Biochemist: The target is a bacterial four-helix bundle protein, or possibly one domain of it: MEVVREVYRLVPRLPREELYGVRSQMTRAAVSVACNIAEGWTREATRDKAHFLAIAHGSAAELETLLTLCEQVGWFPERESRSMRNAIDEVSRMLTALRRRRRESPEKTARSGRKAQA

The starting design is a 66-residue minibinder: DEEELAREKKGLLDRLTEAERRIAAAPDDPEDTREILRIVEPVKEAARDMRAAFLKTLRRIKAADN

This is the structural model for those sequences.
Amino acid sequence: MEVVREVYRLVPRLPREELYGVRSQMTRAAVSVACNIAEGWTREATRDKAHFLAIAHGSAAELETLLTLCEQVGWFPERESRSMRNAIDEVSRMLTALRRRRRESPEKTARSGRKAQA
Amino acid sequence: DEEELAREKKGLLDRLTEAERRIAAAPDDPEDTREILRIVEPVKEAARDMRAAFLKTLRRIKAADN
């Protein structure tokens, strides 16, 4: 695919620090998804689970945004980019379904306004 | 550079595995726990693909700098 060769002609002109910076941001976002899920799951309070699931979902959105950036600047081969996008989409769909189910819990519904007092 | 990437690789996958261990050990509904653990698997797949993509990109940049 000629696109990959054209991308590499553009990439050498970018500072390598930006490549490492984006890598660091994507790594942090991926870890944040899993770590916030784990943090919420080790908490017993339903409100804490919802809070950390929301943070994890935001991290998945950040990961998708960073992937799009890498695609636009042409840093990733199409195969790896497509595989990553499919995995991120799966994570986002699973988080959406899980959060919807937990919102339908009577306990979560009853507590929807409590954070506004703080 | 390759040593730095290797350290980050170990750290990233190690942290994801630790998250899986914490989820599995949580005193919670087994059905919910299984569902949550299923979310971590595609995160790990994305992490492996991501690191492979960055390594390939860095190697190609270094080859172009010769």

How does it sit?

Structural biologist: It lays two helices against the target. The first runs along target Arg23, Thr27, Val31 and Ala34, and the connecting loop meets target Trp41. The second runs back past target Met94, Met84 and Phe76. All structures and binding effects here are computed predictions, not measurements.

Biochemist: In the first trial, will I39N let the binder engage the target more strongly?

Structural biologist: No, it is predicted to engage far less strongly. Binder Ile39, on the second helix, nestles against target Ile37, Met94 and Leu95. With asparagine, no reliable pose emerges, probably because a polar amide is costly to bury there. The starting design remains the current lead.

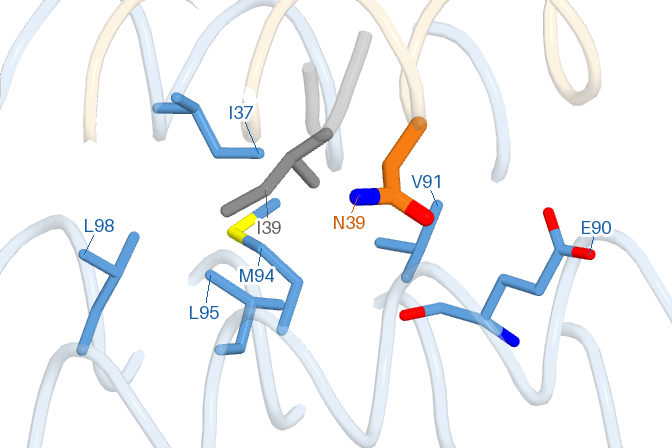
I39N near target Ile37, Met94 and Leu95, with the old side chain gray, the new one orange and target residues blue. The close-ups each come from a single predicted structure, whose polar contacts are dashed; a bond that most other predictions lack is treated as absent in the text.

Biochemist: Should I61D be avoided?

Structural biologist: Yes, predicted binding drops sharply. Binder Ile61, late in the second helix, only grazes target Arg16 and Leu19, yet the aspartate variant cannot be placed with confidence. Such light contacts don't explain so large a loss.

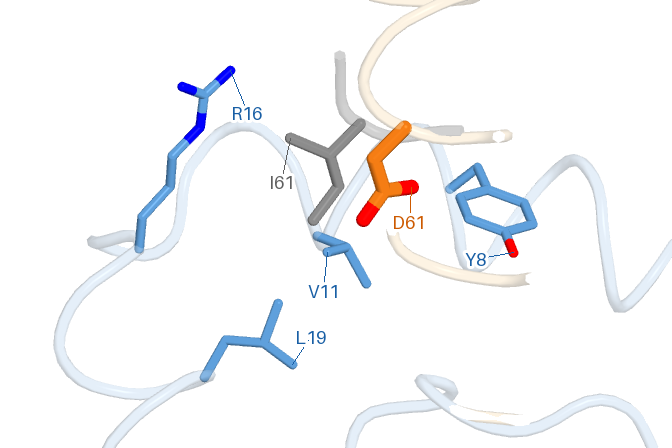
I61D, laid onto the earlier pose, near target Arg16 and Leu19.

Biochemist: How does A53L alter the interaction?

Structural biologist: The modelled interaction is greatly enhanced. Binder Ala53, on the second helix, touches target Phe76 and Glu80, while leucine also reaches Ser81 and Met84, plausibly filling space that alanine leaves empty. The salt bridge to target Glu80 passes from binder Lys56 to Arg60. This variant becomes the current lead.

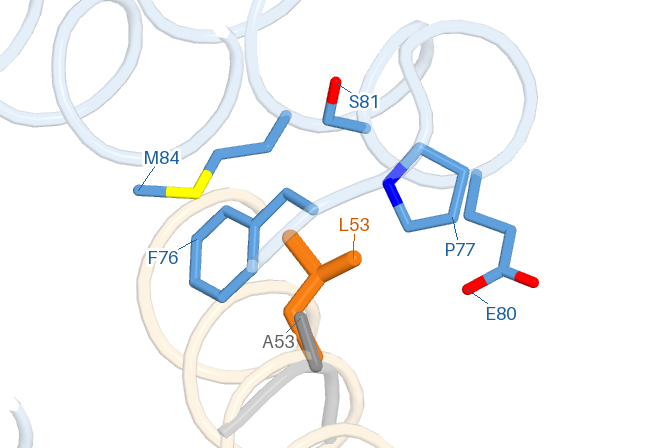
A53L among target Phe76, Glu80, Ser81 and Met84.

Biochemist: Will P42K+R51M make the binder hold on more strongly?

Structural biologist: Yes, far more strongly, by prediction. Binder Pro42 lies against target Ala87, Glu90 and Val91; lysine forms a salt bridge with that glutamate and meets target Met94. Removing proline may also steady the second helix. Binder Arg51 has no lasting contact, and methionine just brushes target Arg23 and Thr27. Neither mutation can be credited alone, and both join the current lead.

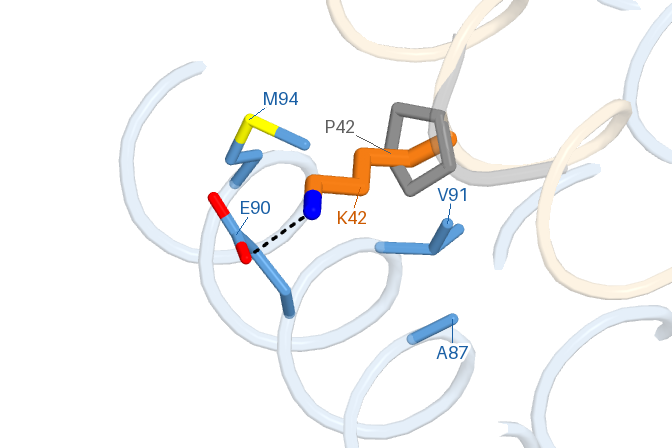
P42K beside target Ala87, Glu90, Val91 and Met94.

Biochemist: Is D49L+D65E something to avoid?

Structural biologist: Not necessarily; it is predicted to be neutral. Binder Asp49 hydrogen-bonds to target Ser83 and the backbone of Met84, and leucine instead packs against both, perhaps an even trade. At the binder's tail, Glu65 keeps the salt bridge that aspartate makes with target Arg16. Neither mutation is kept.

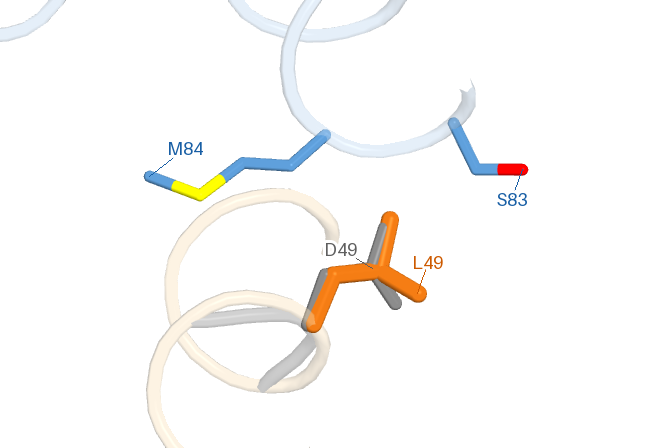
D49L beside target Ser83 and Met84.

Biochemist: What does A19L do to the interaction?

Structural biologist: It leaves the computed interaction essentially unaltered. Binder Ala19, on the first helix, rests on target Ala34, and leucine extends to Cys35. Contacts shift elsewhere, with binder Arg22 leaving target Ala38 and binder Ile23 leaving target Trp41, which may offset the gain. Alanine stays.

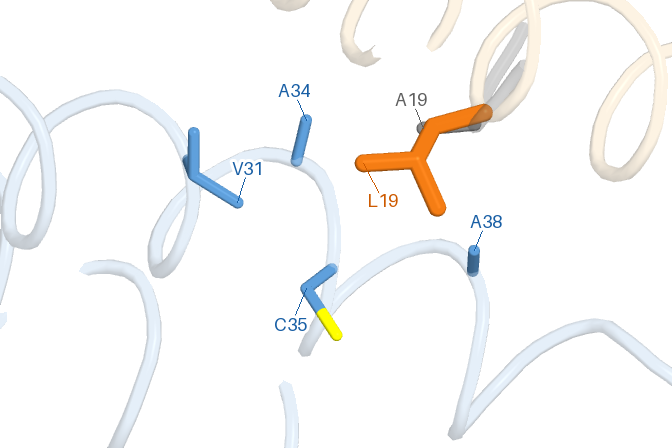
A19L near target Ala34, Cys35 and Ala38.

Biochemist: Will R15E+K56R give stronger engagement?

Structural biologist: No, the expected strength is about the same. Binder position 15 leans on target Val31 with either charge. Binder Lys56 hardly reaches target Glu80, whereas arginine forms a salt bridge with it, possibly too exposed to water to add much. The current lead stands.

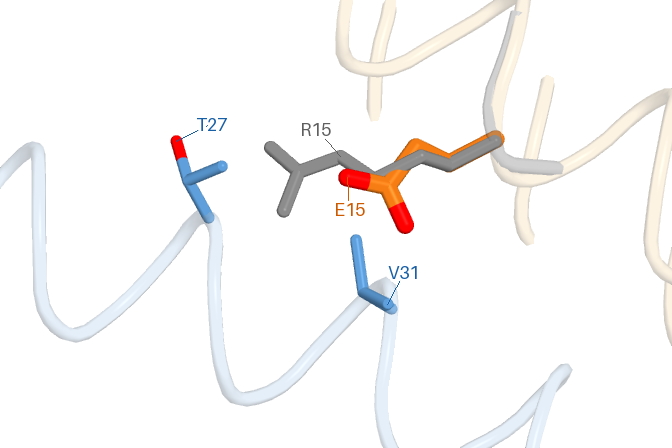
R15E beside target Thr27 and Val31.

Biochemist: Should a designer avoid V40E?

Structural biologist: Yes, modelled binding falls steeply. Binder Val40, on the second helix, sits against target Ala34, and glutamate leaves the binder without a dependable pose. A longer, charged side chain probably cannot fit this close, nonpolar contact.

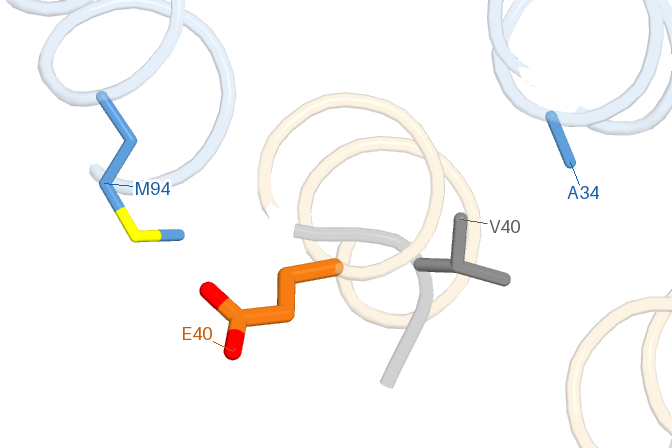
V40E, laid onto the earlier pose, near target Ala34 and Met94.

Biochemist: How does K62H change the interaction?

Structural biologist: The predicted interaction is much the same. Near the binder's end, lysine and histidine both merely skim target Arg16, so little seems to be at stake. Lysine stays.

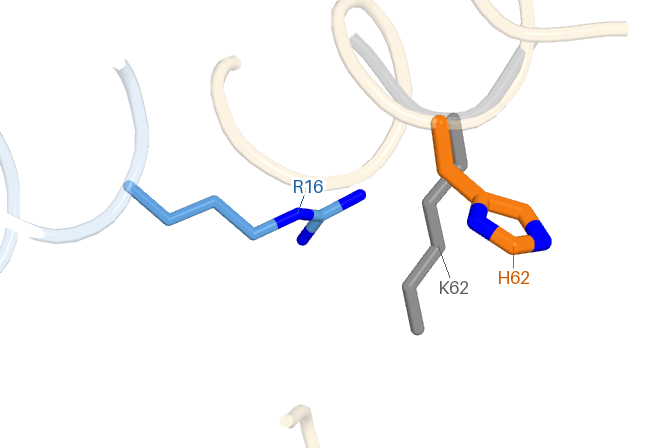
K62H near target Arg16.

Biochemist: In the next trial, will L53F+F54E let the binder engage more strongly?

Structural biologist: No, far less strongly in the prediction. Phenylalanine at binder position 53 keeps target Phe76 but exchanges Glu80, Ser81 and Met84 for Trp75 and Pro77. Binder Phe54 spans target Leu19, Val22, Arg23, Met26 and Phe76, whereas glutamate retains only Arg23. Binder Leu5 also loses its packing on that arginine, and Glu8 its salt bridge. Putting a charge into a largely hydrophobic patch is a likely cause, though this trial cannot separate the mutations.

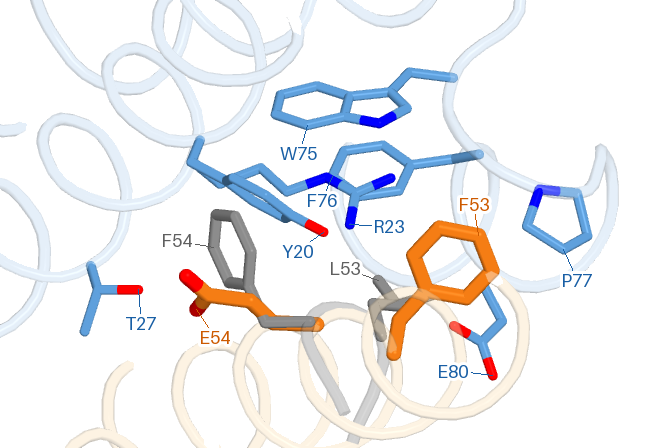
L53F+F54E, with the old binder laid onto the new pose, near target Arg23, Trp75, Phe76 and Pro77.

Biochemist: Should A46V+D49L be avoided?

Structural biologist: Not necessarily; computed binding holds level. Binder Ala46 scarcely touches target Met84, Ala87 and Ile88, and valine settles against them. Binder Leu49 again trades hydrogen bonds for packing on target Ser83 and Met84. The added nonpolar contact brings no evident net benefit, so the pair is left behind.

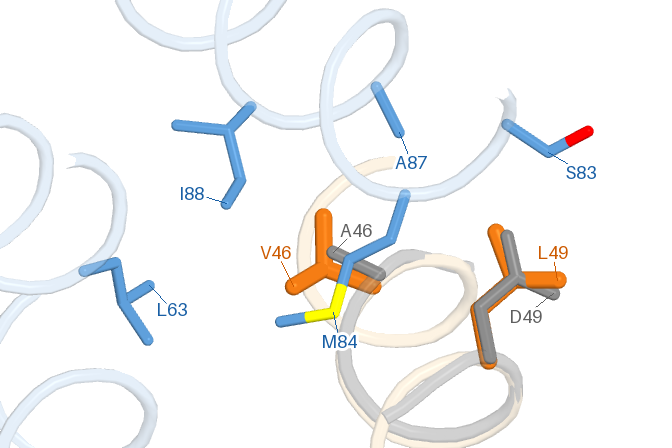
A46V+D49L against target Ser83, Met84, Ala87 and Ile88.

Biochemist: What effect does I61L have on the interaction?

Structural biologist: It leaves the modelled interaction about as it is. Leucine, like isoleucine, lightly brushes target Arg16 and Leu19. Taken with I61D, this suggests that hydrophobic character matters more here than exact shape. The current lead keeps isoleucine.

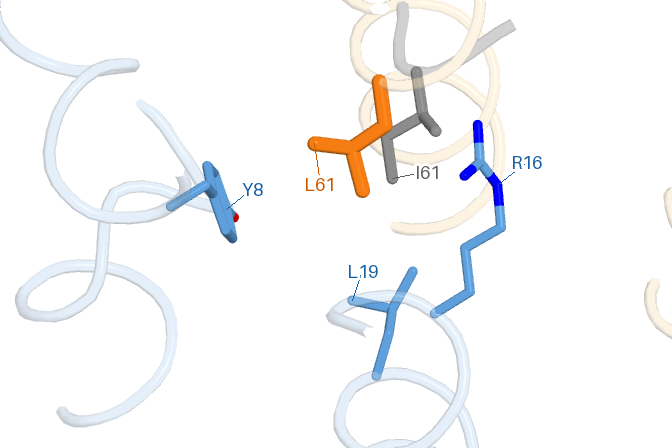
I61L near target Tyr8, Arg16 and Leu19.

Biochemist: Will K56N tighten the binder's hold?

Structural biologist: No, it is expected to hold about as tightly. Both side chains make only glancing contact with target Glu80, so the positive charge at binder position 56 appears dispensable. The mutation is not carried forward.

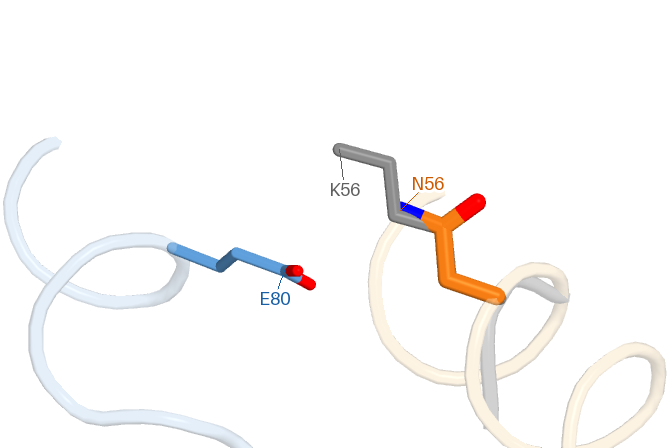
K56N beside target Glu80.

Biochemist: Is I23D one to avoid?

Structural biologist: Yes, predicted binding drops. Binder Ile23, at the end of the first helix, fits against target Ile37, Ala38 and Trp41. Aspartate keeps only target Ala38, adding a hydrogen bond to its backbone, while binder Thr33 loses its hydrogen bond to target Trp41. The new bond apparently cannot make up for that and the lost hydrophobic packing.

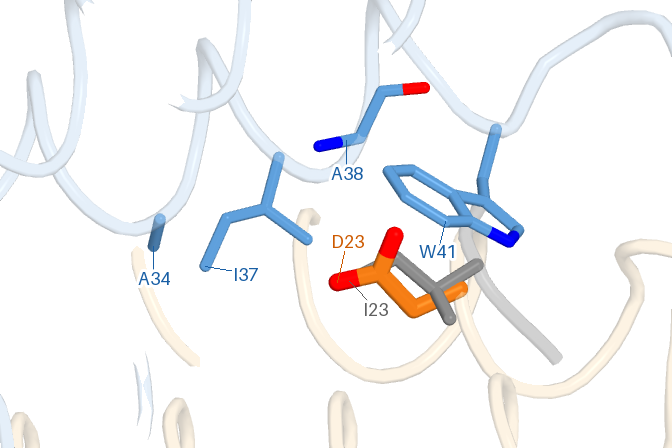
I23D among target Ile37, Ala38 and Trp41.

Biochemist: How does I36A alter the interaction?

Structural biologist: The predicted interaction is enhanced. Binder Ile36, early in the second helix, contacts target Ile37, Trp41 and Leu98, and alanine keeps only Trp41. Binder Asp32, Arg38 and Glu45 gain packing on target Arg102, Met94 and Ala87, respectively, although binder Glu35 loses its salt bridge to target Arg101 and binder Lys42 leaves target Met94. The smaller side chain may let the helix settle better, but the contacts don't establish that. This variant becomes the current lead.

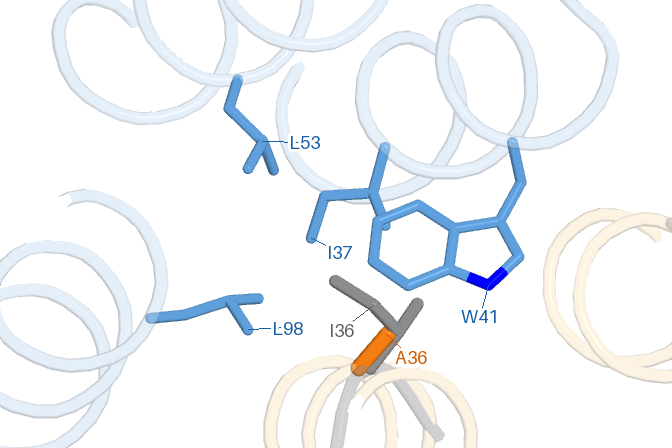
I36A near target Ile37, Trp41 and Leu98.

Biochemist: Will F54M+T57L let the binder engage more strongly?

Structural biologist: No, about as strongly, as modelled. Methionine at binder position 54 loses target Met26 but keeps Leu19, Arg23 and Phe76. Binder Leu57 still touches target Leu19 and Trp75. Threonine's hydrogen bond to that tryptophan's backbone disappears, and binder Arg60 supplies one instead. The patch stays hydrophobic, which may explain the tolerance. Neither mutation is kept.

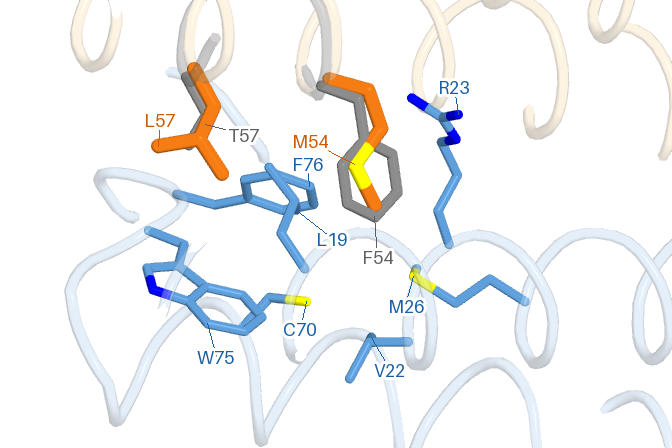
F54M+T57L among target Leu19, Arg23, Met26, Trp75 and Phe76.

Biochemist: Which design ranks best overall?

Structural biologist: The one carrying I36A+P42K+R51M+A53L, predicted to bind far better than the start, and with a confidently modelled interface: DEEELAREKKGLLDRLTEAERRIAAAPDDPEDTREALRIVEKVKEAARDMMALFLKTLRRIKAADN

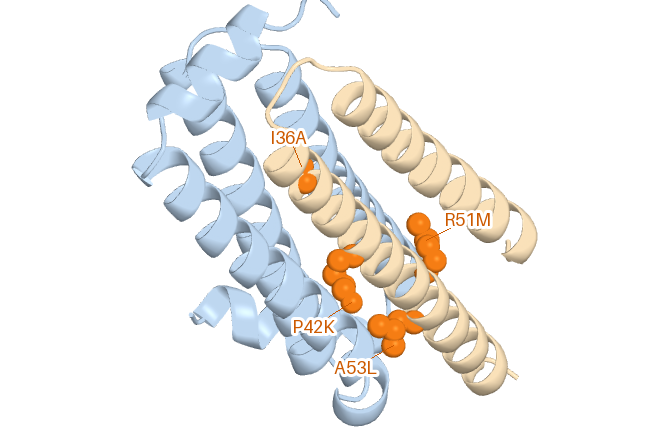
The final complex, with the target pale blue, the binder pale orange and the side chains of I36A+P42K+R51M+A53L as orange spheres.

Biochemist: So what does this target want from a binder?

Structural biologist: The predictions favor hydrophobic side chains along the interface: binder Ile23 against target Trp41, binder Ile39 against target Ile37, Met94 and Leu95, and binder Val40 against target Ala34. Farther along the binder, they favor leucine at 53, reaching target Phe76 and Met84, phenylalanine or perhaps methionine at 54, and isoleucine or leucine at 61. They prefer a small alanine at binder position 36, and they favor binder Lys42, beside target Glu90, together with binder Met51.

They disfavor asparagine at binder position 39 and acidic residues at 23, 40, 61 and probably 54. Extra bulk at binder positions 19 and 46, or an extra salt bridge from 56, brings no predicted gain in the variants tried.